Side-chain replacements in a nanobody modelled against a Cystobacterineae acyltransferase

The target was an acyltransferase from Cystobacterineae, possibly a single domain of it: MTSRSPFVRIPEVVAQLEEMGRAARPRAERAVAMVRARWQFRAVQSLGRNVAAYGPVSVHNEGEIVLGDRLTFSGGMLPSSLVCHPGGRLAIGNETQFNYGVCLEAWHSVSVGARCMFASFVRVGDRDGLHTAPIIIEDDVWVAHGAIIMPGVRVGARSVVAAGSIVTQDVPPDTLAMGNPARNMSLELVARDTGS

The starting nanobody, numbered sequentially rather than by an antibody scheme, was: QVKLEESGGGSVQAGGSLRLSCAASGHISIILIMGWFRQVPGKEREGVARIITRSGKTWYADSVRDRFTISQDNAKNTVYLQMNSLKLEDTAIYYCTLLLVNLGPDNNLYEVWGQGTQVTVSS

Computed backbone of the complex, before any changes:
Amino acid sequence: MTSRSPFVRIPEVVAQLEEMGRAARPRAERAVAMVRARWQFRAVQSLGRNVAAYGPVSVHNEGEIVLGDRLTFSGGMLPSSLVCHPGGRLAIGNETQFNYGVCLEAWHSVSVGARCMFASFVRVGDRDGLHTAPIIIEDDVWVAHGAIIMPGVRVGARSVVAAGSIVTQDVPPDTLAMGNPARNMSLELVARDTGS
Amino acid sequence: QVKLEESGGGSVQAGGSLRLSCAASGHISIILIMGWFRQVPGKEREGVARIITRSGKTWYADSVRDRFTISQDNAKNTVYLQMNSLKLEDTAIYYCTLLLVNLGPDNNLYEVWGQGTQVTVSS
Repeated sequence: MTSRSPFVRIPEVVAQLEEMGRAARPRAERAVAMVRARWQFRAVQSLGRNVAAYGPVSVHNEGEIVLGDRLTFSGGMLPSSLVCHPGGRLAIGNETQFNYGVCLEAWHSVSVGARCMFASFVRVGDRDGLHTAPIIIEDDVWVAHGAIIMPGVRVGARSVVAAGSIVTQDVPPDTLAMGNPARNMSLELVARDTGS
Repeated sequence: QVKLEESGGGSVQAGGSLRLSCAASGHISIILIMGWFRQVPGKEREGVARIITRSGKTWYADSVRDRFTISQDNAKNTVYLQMNSLKLEDTAIYYCTLLLVNLGPDNNLYEVWGQGTQVTVSS
């Protein structure tokens, strides 16, 4: 009879993996990250499978947080933060990746699609003190370092938000949004413009 | 920093085919667009074909449309150019080009160019 205890201690798990193989170091590190994620996200309404947190993530949940499968949270200078206020909903789709210091805050609704990437110090908040409106970030969106997504914004699929950008208006699909305030540039038009 | 490894060039008779490859490696930011430019010595370079990595949408110069096909293997950060029904006027140096966005605090949008691959079409 072999039922694996769900309460395996983190140090014991790490020690076992380190002994098993020096060439398996990335797998050991991921196993620890997955155990950390189960603990850190214990207060969310739904946590998907194979979520890995390579550093601390601050979770403040007074509403509904739903996390998909195979999410990755990188560690670094500051913990990332998931904040959901009473009556709010924060949803993150499968395979989305977060660097350190990312802040997602939901007073009403923040929805993040699948396979998105968020660089360090990105802020996504659906309230600016005077205005609360839902944010929707569609699938395959990449948000670069220090960008801010303002309340009420929809960022269309496969779009890229450049570093330091302040996104105040919707971003169509397949679009590069850049600047403060961000301006949209269709990637299809960029690809066709070879007249340099 | 990004390094490009180009291959597949050479000489071929008119009507023949060649397949160019360009693999990106190193410290890679986000690749938005991959493609090829070409240059005949003494003339300005011109775009040949480009692909938007995320959507797979493509663009071709009128002079190569229906003869060249661009494709990608995003798992390998590699772009391919299948060149069929080659003509004498396709003789040029072909440069792999990437348009990247840096997710970090420094550079936002930049281009990387390969060293070039000679394609020679003879009658």

All structures and binding effects described here were computed, and would need confirming by experiment.

Trial 1. With L103N in CDR3, predicted binding to the target improved. Leu103 had rested against target Ala144 and shared a backbone hydrogen bond with His145. Asn103 lay against target Ala163 instead, while binder Ile30 gained contact with target Val160. The benefit may have come from this resettling, since no new hydrogen bond appeared. The variant became the parent sequence.

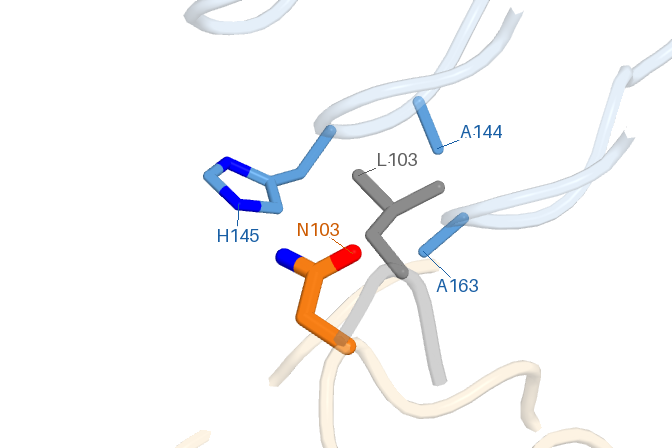
L103N near target Ala144, His145 and Ala163, with the old binder laid onto the new pose, the old side chain gray, the new one orange and target residues blue. These views use one predicted model apiece and draw its polar contacts as dashes; the description keeps to bonds found in a majority of the models.

Trial 2. L32W in CDR1 was a probable large impairment. Leu32 had nestled among target Val160, Leu176 and Leu187, whereas the tryptophan variant could not be placed reliably. This hydrophobic patch presumably lacked room for an indole ring. The parent sequence was kept.

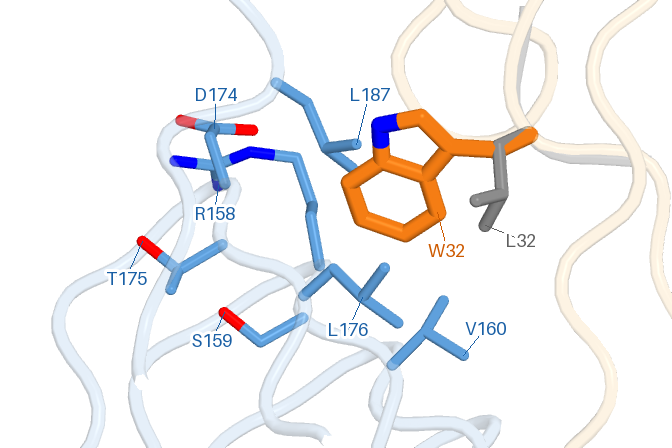
L32W laid onto the earlier pose, near target Val160, Leu176 and Leu187.

Trial 3. The predicted effect of S29P and I30R, both in CDR1, was to weaken binding sharply. Ser29 had only grazed target Trp142, while Ile30 had covered Trp142 and Val160. No dependable binding arrangement emerged. Proline may have constrained the loop, or arginine brought charge to a nonpolar surface, but the effects could not be separated. Both replacements were dropped.

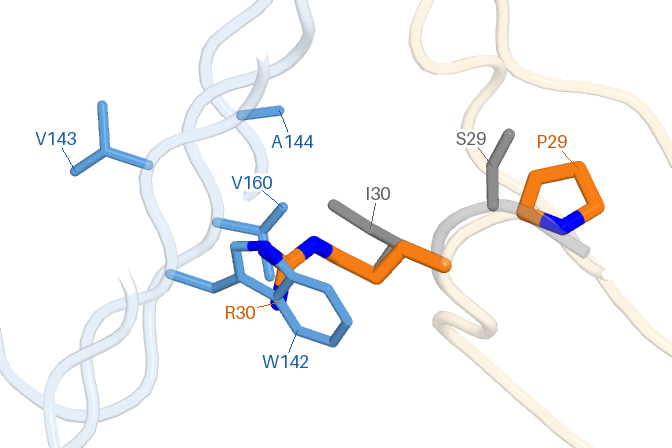
I30R and S29P laid onto the earlier pose, near target Trp142 and Val160.

Trial 4. With L32R in CDR1 and R54P and S55A in CDR2, predicted binding became far worse. Leu32 had occupied the hydrophobic patch, and Ser55 had brushed target Arg158 and Asp174. Arg54 had hydrogen-bonded to the backbone of target Asp140 and lain along Trp142, Arg158 and Val160. The variant's position was uncertain. A buried charge at 32 and proline's inability to donate a hydrogen bond at 54 were both plausible causes. The parent sequence stood.

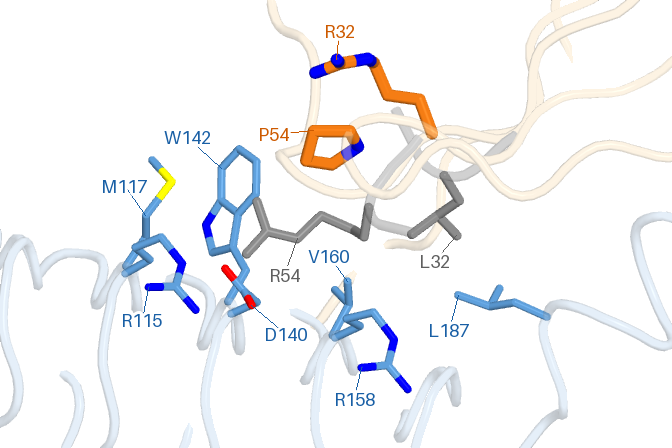
R54P and L32R laid onto the earlier pose, near target Asp140, Trp142, Arg158, Val160 and Leu187.

Trial 5. I30V with R54S was a probable severe impairment, and was discarded. Both replacements shortened side chains that had met target Trp142 and Val160, and no credible complex was obtained. Serine was probably too short to reach the target's Asp140 backbone as arginine had, although neither replacement was tested alone.

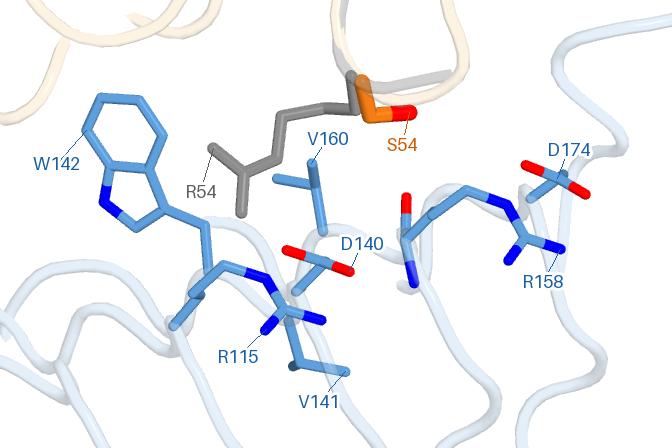
R54S laid onto the earlier pose, near target Asp140, Trp142, Arg158 and Val160.

Trial 6. N102L in CDR3 was predicted to weaken binding greatly. Asn102 had made only glancing contact with target Ala163, and Leu102 made no persistent contact. Elsewhere, binder Arg54 lost touch with target Arg158. These small changes did not explain so large a decline. Asparagine was retained.

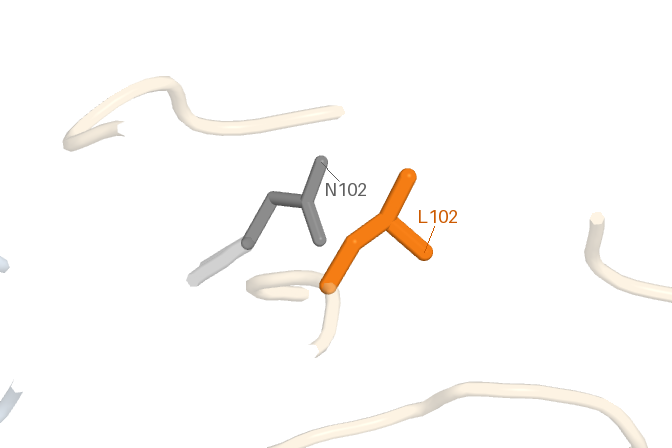
N102L, with the old binder laid onto the new pose and no target residue close enough to be drawn.

Trial 7. When G104I, N107S and L109M were combined in CDR3, modelled binding got better. Neither Gly104 nor Asn107 had engaged the target consistently. Ile104 now skimmed target Ala163, while Ser107 hydrogen-bonded to that residue's backbone and rested against Met178. Met109 kept leucine's contact with target Met185 and also reached Leu176, as might suit a longer, flexible nonpolar chain. No single replacement could be credited, and all three entered the parent sequence.

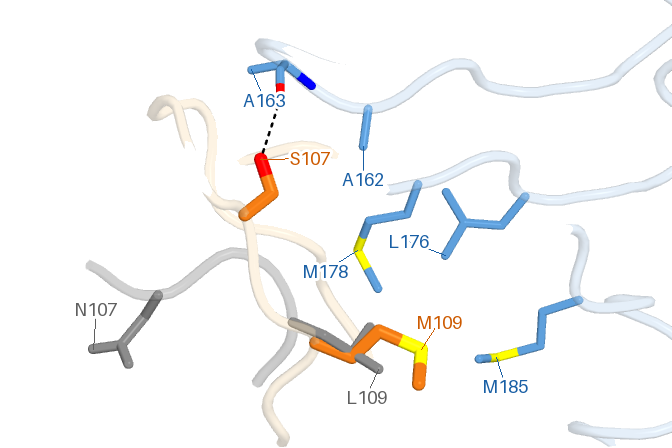
N107S and L109M near target Ala163, Leu176, Met178 and Met185, with the old binder laid onto the new pose.

Trial 8. L32F, I33V and S107A together were a probable major setback. Leu32 had filled the hydrophobic patch, Ile33 had met target Val190 and Ala191, and Ser107 had bonded to the target backbone. The variant had no trustworthy placement and was set aside. Phenylalanine may have crowded the patch, as suspected for tryptophan, but the shorter valine and the lost hydroxyl could also have contributed.

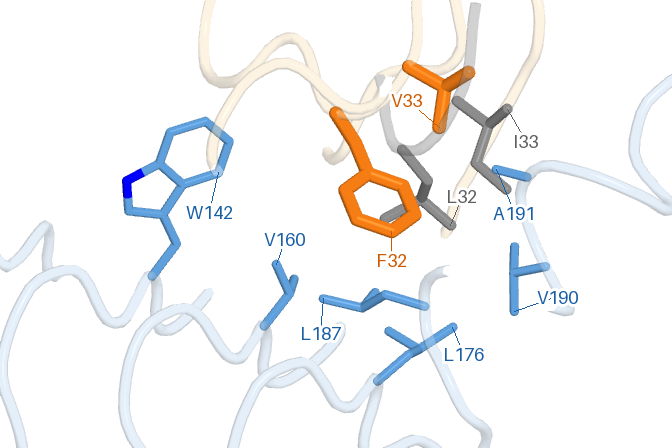
L32F and I33V near target Val160, Leu176, Leu187, Val190 and Ala191.

Trial 9. The expected effect of N102L, repeated on the newer parent sequence, was to weaken binding markedly. Leucine grazed target Ala163 just as asparagine had, but the binder shifted on the target. Two such declines suggested that the polar Asn102 mattered indirectly, perhaps by supporting the shape of CDR3. It was again retained.

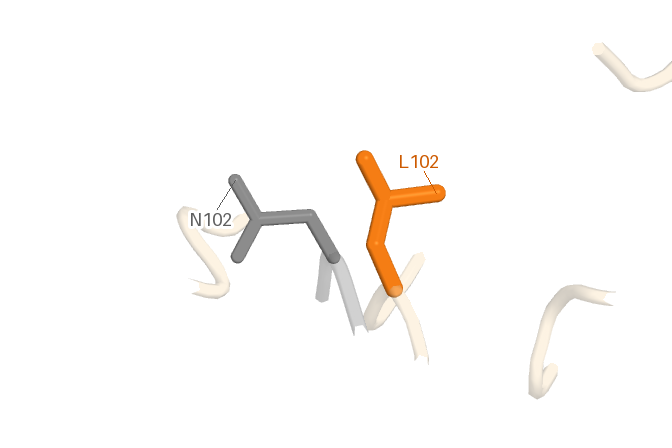
N102L, with no target residue close enough to be drawn.

Trial 10. With I52S in CDR2, predicted binding fell steeply. Ile52 had lain against target Leu187, Glu188 and Ala191. In the variant the binder moved, bringing its Ser52, Ile33, Arg50 and Trp59 against target Leu189. Ile33 lost target Val190 and Ala191, and Trp59 lost Arg192. A small polar side chain apparently could not hold this largely nonpolar helical surface in register. The replacement was rejected.

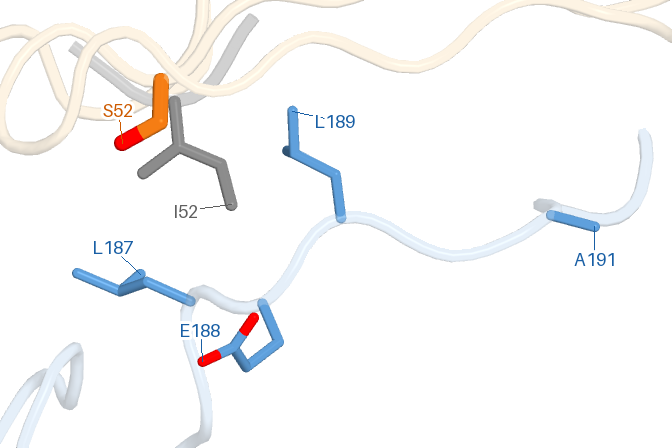
I52S near target Leu187, Glu188, Leu189 and Ala191.

Trial 11. I30G, I33P and M109L amounted to a probable large impairment. The original side chains had covered separate target surfaces: Ile30 at Trp142 and Val160, Ile33 at Val190 and Ala191, and Met109 at Leu176 and Met185. The resulting complex was too uncertain to interpret. Since earlier parent sequences had tolerated Leu109, the CDR1 glycine and proline were the likelier causes. None was carried forward.

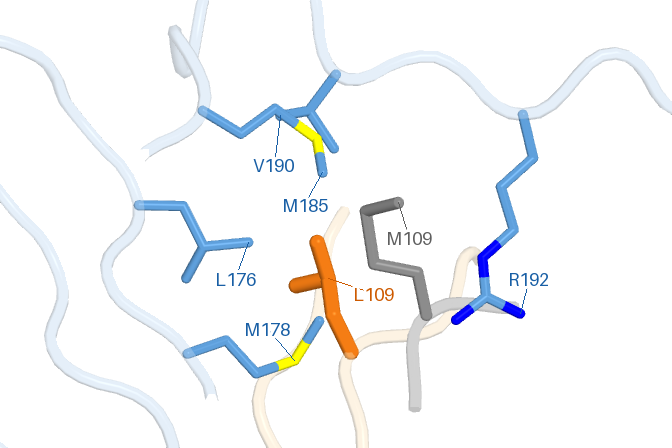
M109L near target Leu176, Met178 and Met185.

Trial 12. What I33V alone did to predicted binding was weaken it. Valine kept isoleucine's contact with target Ala191 but no longer reached Val190, suggesting that the extra carbon was needed to span both. The decline was milder than in trial 8, so this replacement probably explained only part of that result. Ile33 stayed.

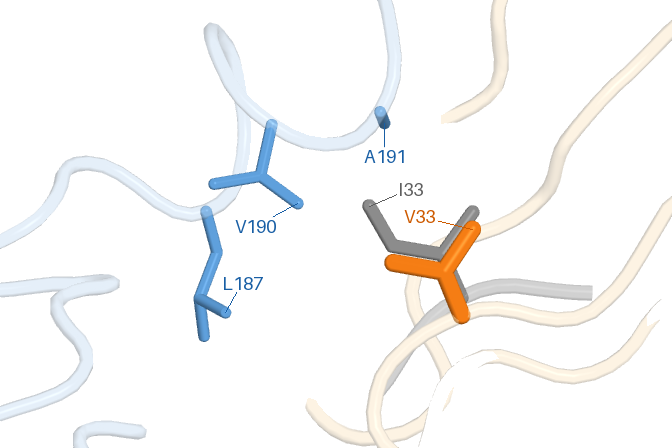
I33V near target Leu187, Val190 and Ala191.

Trial 13. With L100Y in CDR3, predicted binding stayed about where it was. Neither residue made lasting contact with the target. Binder Val101 gained target Leu176, and Pro105 gained Ala163 and Gly164. However, binder Ser107 lost its hydrogen bond and its contact with Met178, and Met109 lost Leu176. These changes may have cancelled out, and the parent sequence was unchanged.

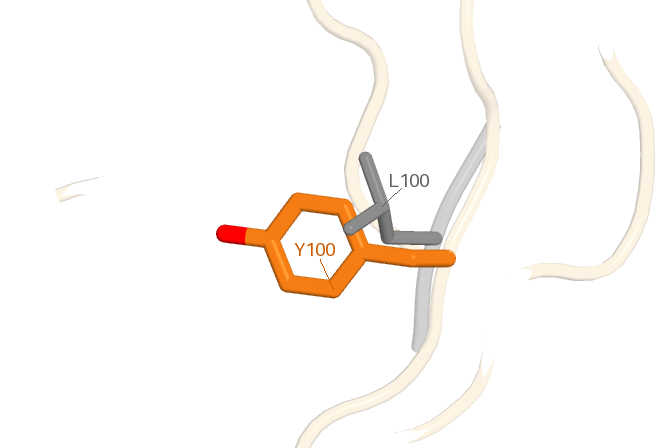
L100Y, with no target residue close enough to be drawn.

Trial 14. I33R with S107G was a probable heavy loss, and was not adopted. Arginine put a long, charged chain where Ile33 had met target Val190 and Ala191, while glycine removed the serine side chain beside target Ala163 and Met178. No reliable binding geometry was found. Because the Ser107 contacts had been lost at little net cost in trial 13, arginine was the stronger suspect, though it was not isolated.

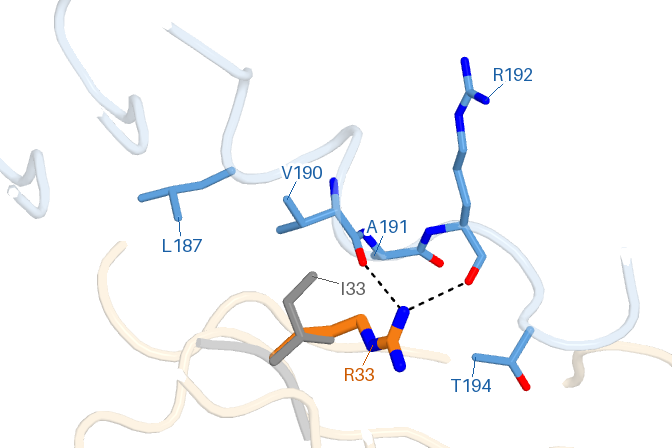
I33R near target Leu187, Val190, Ala191 and Arg192.

Trial 15. The predicted effect of I52V and S107N was to strengthen binding. Val52 kept target Leu187 but gave up Glu188 and Ala191; unlike serine, it preserved a branched hydrophobic group there. The restored Asn107 lacked serine's hydrogen bond and only brushed target Met178 and Gly179. Binder Val101 gained target Leu176, and Pro105 gained Ala163 and Gly164. The same gains had accompanied no improvement in trial 13, so the contacts did not fully explain this result. Both replacements were kept.

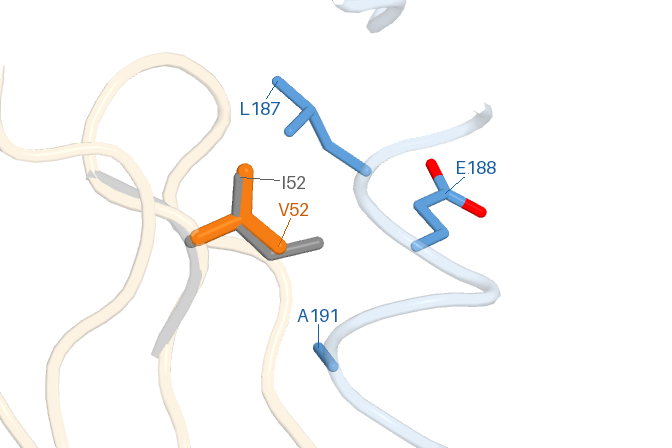
I52V near target Leu187, Glu188 and Ala191.

This last variant was the best overall. It differed from the start by I52V, L103N, G104I and L109M, and was predicted to bind far better, with a confidently modelled interface.

Its sequence was: QVKLEESGGGSVQAGGSLRLSCAASGHISIILIMGWFRQVPGKEREGVARIVTRSGKTWYADSVRDRFTISQDNAKNTVYLQMNSLKLEDTAIYYCTLLLVNNIPDNNMYEVWGQGTQVTVSS

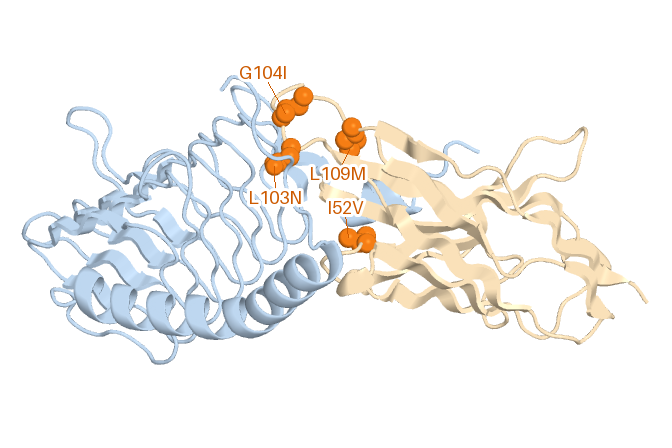
The final complex, with the target pale blue, the binder pale orange and side chains differing from the start as orange spheres.

The predictions favored closely fitted aliphatic side chains at the core of the interface: binder Ile30 against target Trp142 and Val160, Leu32 among Val160, Leu176 and Leu187, Ile33 across Val190 and Ala191, and valine or isoleucine at 52 against Leu187. Binder Arg54 supplied a long hydrogen-bond donor to the target's Asp140 backbone. Binder Phe37, Arg50, Lys57 and Trp59 met the target between Glu188 and Thr194, including a salt bridge from Lys57 to Glu188, but were never varied.

CDR3 tolerated more change. There the predictions favored asparagine at 102 and 103, with nonpolar Val101, Pro105 and Met109 covering target Ala163, Gly164, Leu176 and Met185. They disfavored tryptophan at 32, valine at 33, serine at 52 and leucine at 102. On the weaker evidence of combined replacements, they also argued against charge at 30, 32 or 33, glycine or proline in these CDR1 contact positions, and removal of Arg54.